The target was a YCII-related domain-containing protein from Alphaproteobacteria.

Target sequence: MSKFIYVYHGGSKPESEAEQQRVMAAWGAWMEGLGAKLVDGGAPVGLSKTVSASGTADDGGANPISGYSMVDAANHAEAAKMAEGCPIIEDGGSVEVAEVLSM

Starting nanobody, numbered sequentially along the chain: QVQLVETGGGLVQPGGSLRLSCTASGFTSRANYMYWVRQAPGKGLEWLSGIIVAMGMESYARSVKGRFTISRDNAKNTLYLQMNSLQPDDTAVYFCVKPNPKSGGDMEDDYWGQGTQVTVSS

Predicted complex (target, then binder):
């Protein structure tokens, strides 16, 4: 088993309370399906700043993070397969899947 | 079988507070999303608040935001609703609810507790 970070990008803002409830239920169901492989449920995140040698930009670049989680999986392909059910994909977003290296 | 039991209802004066509890049992893993709904006399169902436990993400209906607080004790598998500044319009039966993955988003087909009566009256 290796650890992978899921970095969420995009997604839509719910337009009503009914839609918000549907979205939260879908995330809950997906995370229940991950079971013990969900190491850290993570959190949604706010707006980004980017700090570099040229200073601080008030954005996260071309594809800012909108949230994260952490999972255990046997390999990168399995971690990616597990992410296919993520509700953010239906909401026009994406899941970036990267291995957390042991250092 | 999933079982949900609400407690903590009762009679309270306007401006008062109550804390509702919901104990969940009968599933092999802890529920990740749970929510509260109420039904006032002669009214339809009103969603109040939900929580995604794994993310600590809370959401509230506009009618209760700032007055009600949802929380969860994972060790006890218990969901709470702290209700402050209660008014007569908050009089209702309060239910805790867990989504049924097979419901297709229809809340009536989710798993419901029996409900607890909250009455706000002078």

Every structure and effect reported here came from computational prediction rather than measurement.

## Design 1: positions 32 and 55

Changing the binder's asparagine 32 to tyrosine in CDR1 and methionine 55 to phenylalanine in CDR2 increased predicted affinity over the start. Asn32 had rested on target Gly28 and Glu32, with a hydrogen bond from its backbone to the latter. Tyr32 gave up that bond and lay against target Met31, Glu32 and Leu38.

Phe55 kept the methionine's contacts with target Met31, Gly42 and Ala43, dropped Gly41 and added Tyr8, Trp27 and Pro44. Binder Ile52 also gained target Trp27 and Gly28. A flat ring plausibly suited this largely nonpolar patch, although neither replacement was tested alone. Both were carried forward, making this design the incumbent.

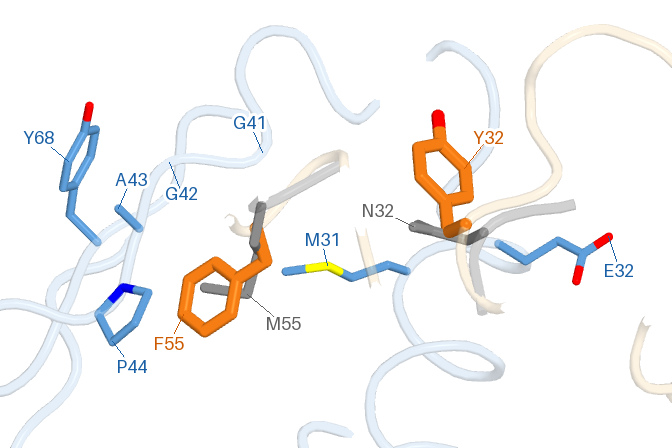
Asparagine 32 to tyrosine and methionine 55 to phenylalanine, with old side chains gray, new ones orange and target residues, including Met31, Glu32 and Pro44, blue. The close-ups each come from a single predicted structure, whose polar contacts are dashed; a bond that most other predictions lack is treated as absent in the text.

## Design 2: positions 52 and 55

Two CDR2 replacements, isoleucine 52 to phenylalanine and phenylalanine 55 to tryptophan, left predicted affinity about the same. Phe52 retained target Met24, Trp27 and Gly28 and added Met31. Trp55 hydrogen-bonded to the backbone of target Gly41 and reached Met24, but lost Tyr8 and Gly42. Elsewhere, binder Tyr35 and Trp47 gained contacts while Met57 and Ser59 left target Met24. The gains and losses may have cancelled, and the incumbent stayed.

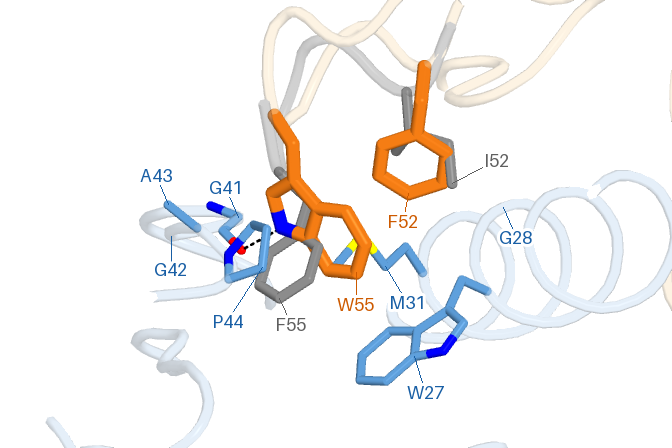
Isoleucine 52 to phenylalanine and phenylalanine 55 to tryptophan, beside target Trp27, Met31 and Gly41.

## Design 3: positions 35 and 51

With tyrosine 35 to asparagine in CDR1 and isoleucine 51 to leucine in CDR2, this design outperformed the incumbent in silico and took its place. Direct contacts did not explain why: position 35 had no consistent partner before or after, and position 51 only grazed target Met24.

The differences lay mostly in CDR1, where binder Ser29 gained packing and a hydrogen bond with target Glu32, and binder Arg30 bonded to the backbone of target Val39. Meanwhile, binder Tyr32 lost target Met31 and Leu38, and binder Met57 lost target Pro44. The replacements may have acted indirectly, by changing how the loops sat.

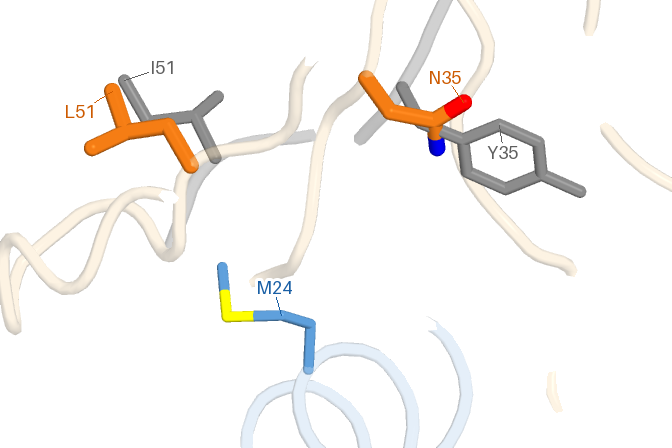
Tyrosine 35 to asparagine and isoleucine 51 to leucine, with target Met24.

## Design 4: position 31

Alanine 31 to asparagine, in CDR1, sharply decreased predicted affinity. The alanine's methyl group had sat against target Met31, whereas Asn31 touched target Leu38 and hydrogen-bonded to the backbone of Gly35. Target Glu32 lost both its hydrogen bond with binder Ser29 and its contact with binder Tyr32. A small nonpolar residue probably seated the loop better, and a new hydrogen bond did not make up for its loss.

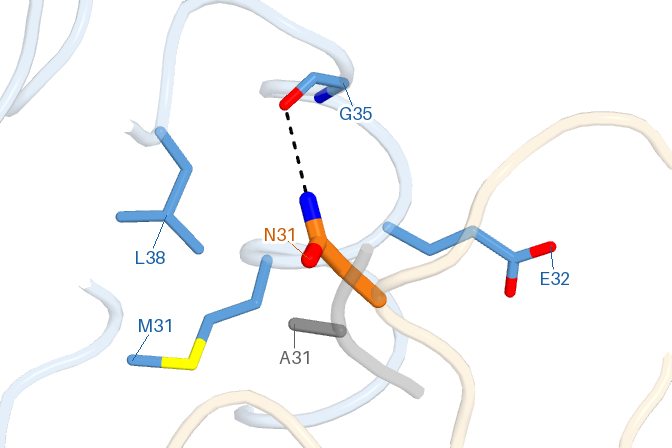
Alanine 31 to asparagine, among target Met31, Glu32, Gly35 and Leu38.

## Design 5: positions 31 and 58

The design combining alanine 31 to tryptophan with glutamate 58 to valine, in CDR2, underperformed the incumbent in silico by a wide margin. Trp31 lay on target Leu38 and Gly41 instead of Met31. Binder Ser29 came away from target Glu32, and binder Arg30 lost a hydrogen bond to the backbone of target Leu38. Position 58 only brushed target Met24 either way, so crowding in CDR1 seemed the likelier cause, though the valine could have contributed.

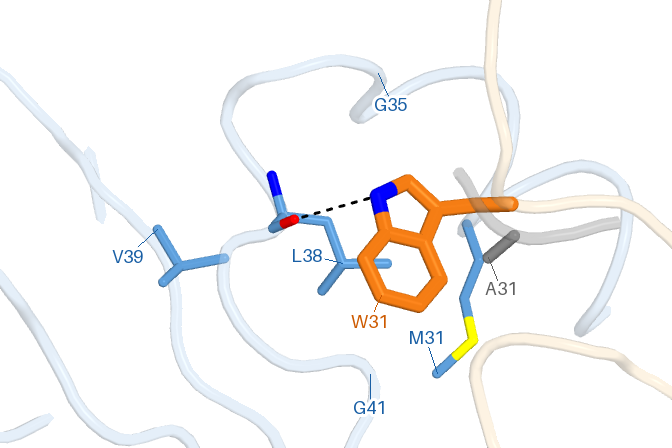
Alanine 31 to tryptophan, near target Met31, Leu38 and Gly41.

## Design 6: positions 51 and 54

Predicted affinity decreased steeply with leucine 51 to tryptophan and alanine 54 to glutamine, both in CDR2. Leu51 had made only glancing contact with target Met24, as had Ala54 with target Gly41 and Gly42. The variant could not be placed reliably on the target, so its contacts were unknown. Either larger side chain might have distorted the loop, since light contact with a target does not guarantee room to grow.

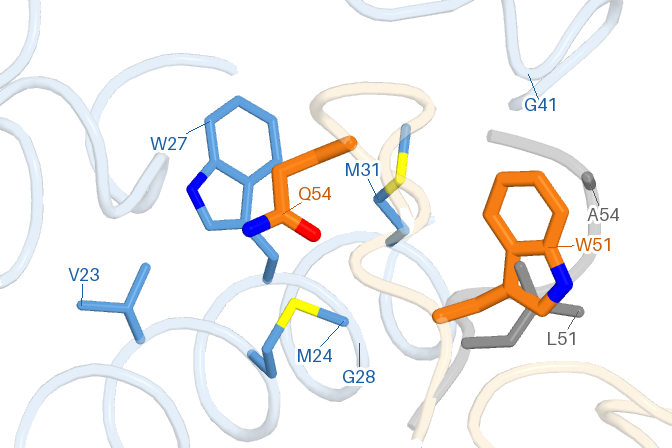
Leucine 51 to tryptophan and alanine 54 to glutamine, laid onto the earlier design's pose near target Met24, Trp27 and Gly41.

## Design 7: positions 31 and 98

Pairing alanine 31 to serine with lysine 98 to arginine, in CDR3, brought a large decrease in predicted affinity. Arg98 preserved the salt bridge to target Glu32, but Ser31 left target Met31 and only skimmed Glu32. Binder Arg30 lost its bonds to the backbone of target Leu38 and Val39, and binder Ser29 its packing on target Glu32.

New contacts from binder Tyr32 to target Met31, Gly35 and Leu38 did not compensate. The result fitted a preference for a nonpolar as well as small residue at 31, although the arginine's share was not isolated.

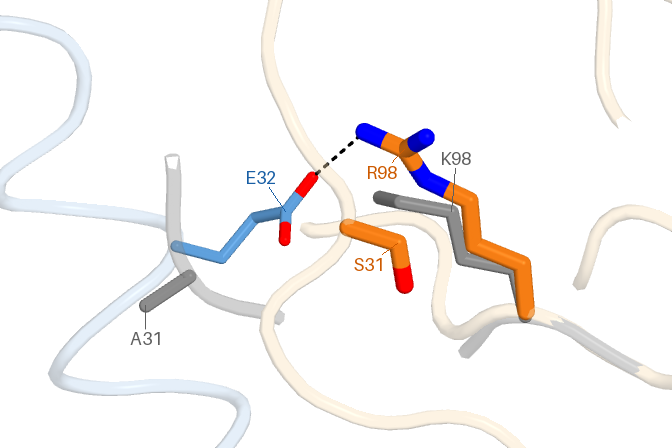
Alanine 31 to serine and lysine 98 to arginine near target Glu32, with the old binder laid onto the new pose.

## Design 8: position 30

On its own, arginine 30 to asparagine in CDR1 made the binder greatly underperform the incumbent in silico. Arg30 had hydrogen-bonded to the backbone of target Leu38 and Val39 and leaned on Val39. Asn30 found no lasting partner, and neighbouring Ser29 lost its hold on target Glu32. Asparagine can also donate hydrogen bonds, but it was presumably too short to reach that loop.

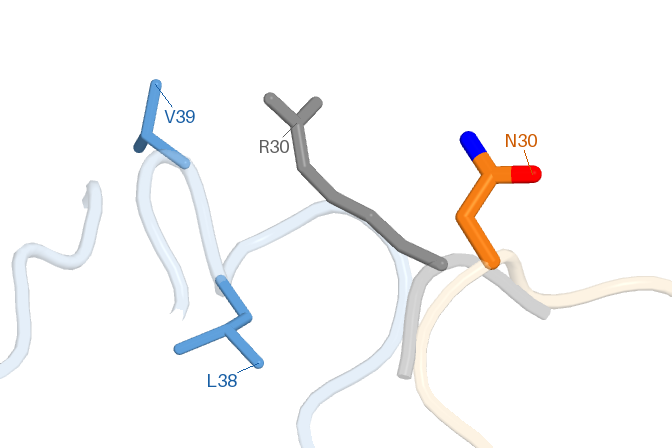
Arginine 30 to asparagine, with target Leu38 and Val39.

## Design 9: position 55

Phenylalanine 55 to tyrosine added a single hydroxyl to CDR2, and predicted affinity decreased drastically. Tyr55 kept all the phenylalanine's partners and added target Gly41, but the binder shifted. Its Ser29 and Arg30 lost hydrogen bonds to target Glu32 and Leu38, respectively, and its Tyr32 left target Glu32.

Size alone was an unlikely cause, because tryptophan had been tolerated in design 2. More plausibly, a polar group at the ring's tip fitted poorly, and accommodating it pulled CDR1 out of place.

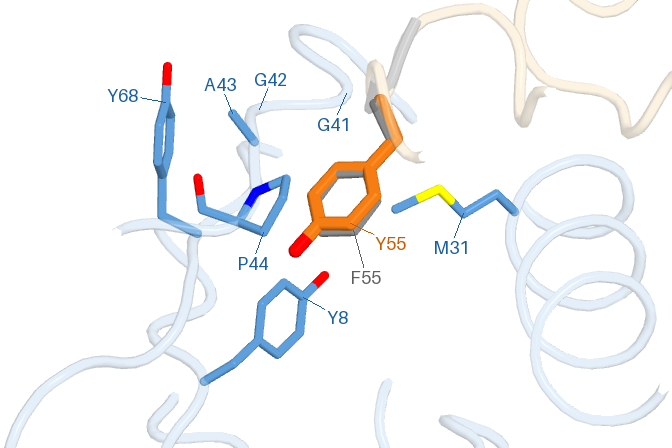
Phenylalanine 55 to tyrosine, among target Tyr8, Met31, Pro44 and Tyr68.

## Design 10: positions 32 and 59

A design carrying tyrosine 32 to phenylalanine in CDR1 and serine 59 to threonine in CDR2 underperformed heavily in silico. Position 32 still lay against target Glu32 and position 59 against target Met24, so the contacts offered no explanation. The missing hydroxyl, the added methyl group or both could have mattered.

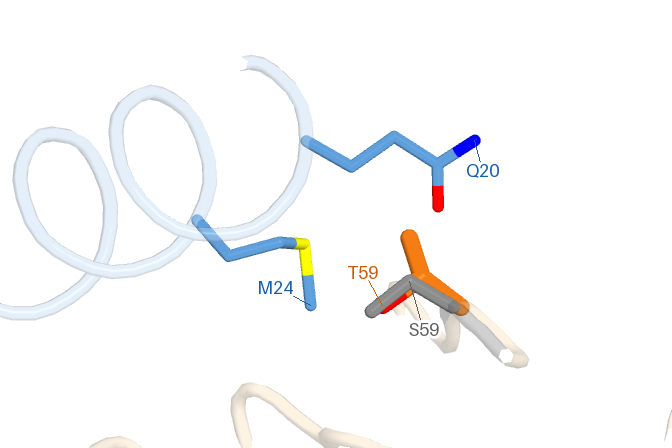
Serine 59 to threonine, beside target Gln20 and Met24.

## Design 11: positions 52 and 98

Isoleucine 52 to leucine, together with lysine 98 to threonine, greatly decreased predicted affinity. In the incumbent, Ile52 had covered target Met24, Trp27 and Gly28, and Lys98 had formed the salt bridge with target Glu32. No dependable binding geometry emerged for the variant. Threonine could not supply the charge, and leucine's different branching may have fitted the helix less well, but the two effects could not be separated.

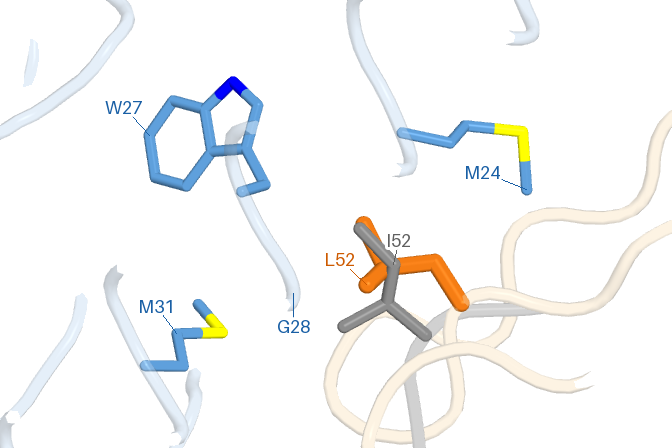
Isoleucine 52 to leucine, with target Met24, Trp27, Gly28 and Met31.

## Design 12: position 99

Predicted affinity increased with proline 99 to alanine in CDR3, and this design became the incumbent. Pro99 had made no persistent contact in the previous incumbent, and Ala99 only grazed target Glu32. However, binder Pro101 now settled on target Ala29 and Glu32, while binder Tyr32 left that glutamate. Removing proline's backbone constraint may have let CDR3 lie better along the helix.

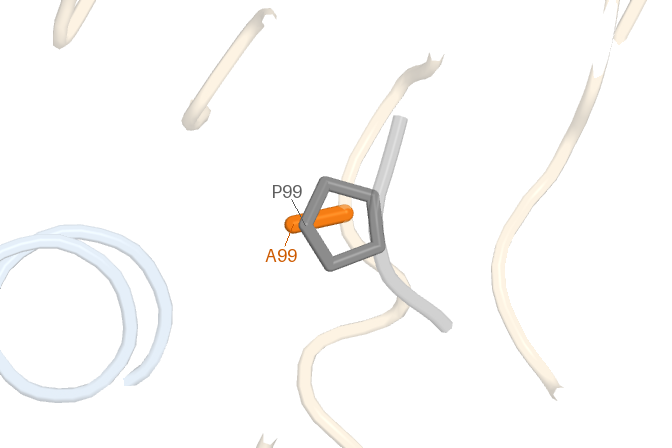
Proline 99 to alanine, with no target residue near enough to be drawn.

## Design 13: positions 52 and 99

With isoleucine 52 to asparagine and alanine 99 to tyrosine, the binder strongly underperformed the new incumbent in silico. Its placement was too uncertain for contacts to be read. A polar amide probably made a poor substitute for Ile52 against target Met24, Trp27 and Gly28. The bulky tyrosine might also have disturbed CDR3, where alanine had scarcely met the target.

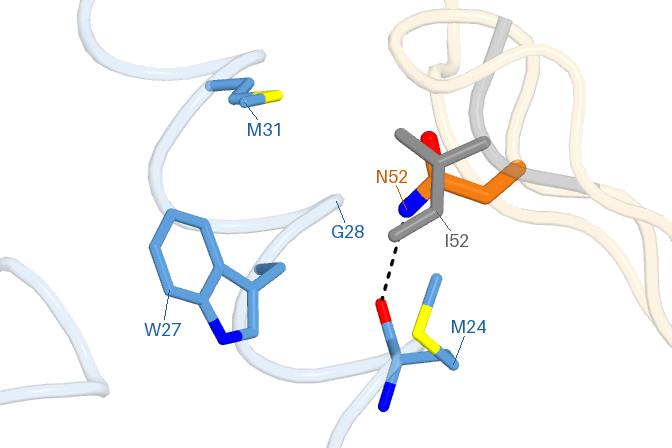
Isoleucine 52 to asparagine, near target Met24, Trp27, Gly28 and Met31.

## Design 14: positions 55 and 57

Phenylalanine 55 to leucine and methionine 57 to tryptophan, both in CDR2, produced a steep decrease in predicted affinity. The binder moved, and Leu55 kept target Tyr8 and Trp27 but traded its other partners for Ser66 and Ile88. Where Met57 had rested on target Met24 and Trp27, Trp57 met Gly11, Ser12, Lys13 and Val23.

Binder Tyr33 and Glu58 gained contacts, while Ser29, Ala31 and Ile52 each lost some packing. Moving bulk from position 55 to 57 seemed to have drawn the binder into a less favorable orientation.

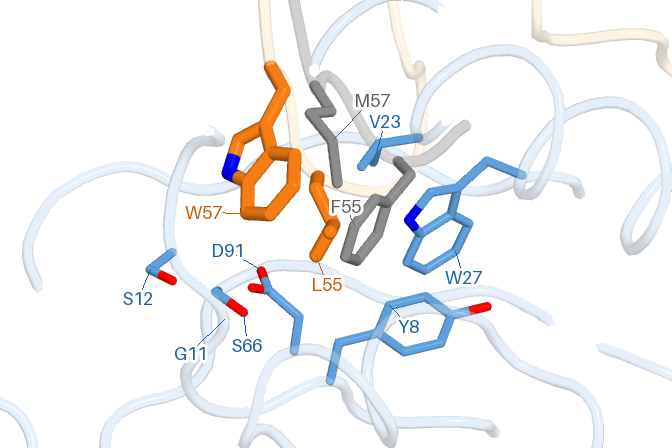
Phenylalanine 55 to leucine and methionine 57 to tryptophan near target Tyr8, Val23 and Trp27, with the old binder laid onto the new pose.

## Design 15: position 50

The CDR2 replacement glycine 50 to proline underperformed severely in silico. Gly50 had hardly touched target Meth24's side of the site, and the variant yielded no trustworthy pose. Proline restricts the backbone and removes an amide hydrogen, so it may have disrupted the strand supporting CDR2.

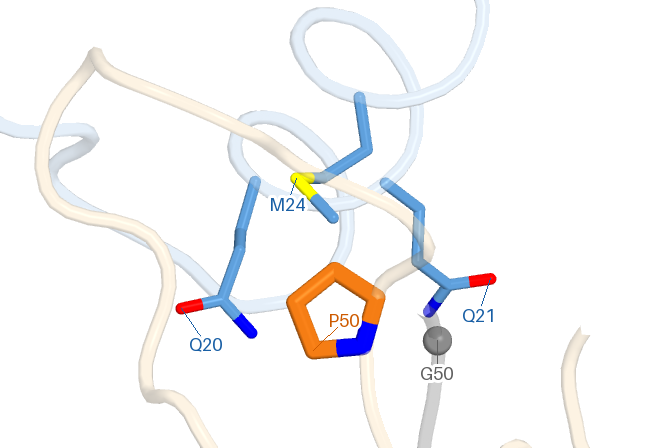
Glycine 50 to proline, laid onto the earlier design's pose beside target Gln20, Gln21 and Met24.

## Design 16: positions 30 and 107

Arginine 30 to glutamate in CDR1, with methionine 107 to isoleucine in CDR3, decreased predicted affinity far below the incumbent's. Glu30 lost the arginine's bonds to the backbone of target Leu38 and Val39 and put a negative charge near target Glu32. Binder Ser29 also left that glutamate, and binder Pro101 left target Ala29. Position 107 had no regular contact in either form, so the charge reversal was the more likely cause, though it was not tested alone.

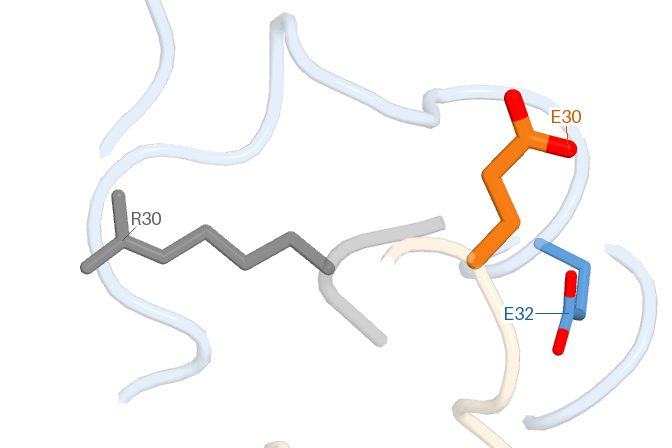
Arginine 30 to glutamate near target Glu32, with the old binder laid onto the new pose.

## What the predictions favored

Design 12 was the best overall and far outperformed the start in silico. It carried asparagine 32 to tyrosine, tyrosine 35 to asparagine, isoleucine 51 to leucine, methionine 55 to phenylalanine and proline 99 to alanine, and its interface was modelled with confidence.

Final sequence: QVQLVETGGGLVQPGGSLRLSCTASGFTSRAYYMNWVRQAPGKGLEWLSGLIVAFGMESYARSVKGRFTISRDNAKNTLYLQMNSLQPDDTAVYFCVKANPKSGGDMEDDYWGQGTQVTVSS

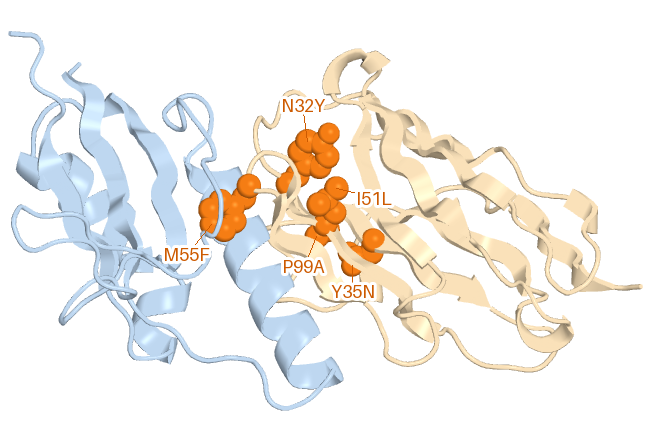
The whole final complex, with the target pale blue, the binder pale orange and side chains that differ from the start as orange spheres.

The predictions favored a nonpolar centre built on CDR2. Binder Ile52 and Met57 covered the target helix around Met24 and Trp27, while binder Phe55 sat among target Tyr8, Trp27, Met31 and the Gly42 to Pro44 loop. Larger aromatics at 52 and 55 were tolerated together but brought no gain.

Around that centre, they favored a small nonpolar residue at binder position 31 against target Met31, and a long, positive hydrogen-bond donor at 30 for the backbone of target Leu38 and Val39. Target Glu32 was met by the binder's Ser29 hydrogen bond, Lys98 salt bridge and Pro101 ring, the last with alanine at 99. Binder Tyr33, Trp47, Ser59, Tyr60 and Arg62 lined the target helix from Glu17 to Ala25.

The clearest things to avoid, each tested alone, were asparagine at binder position 30 or 31, tyrosine at 55 and proline at 50. Paired replacements also cast doubt on an acid at 30, serine or tryptophan at 31, a polar residue at 52, loss of the charge at 98 and extra bulk at 51, 54 or 57. New contacts repeatedly failed to raise predicted affinity when the hydrogen bonds of binder Ser29 or Arg30 were lost in exchange.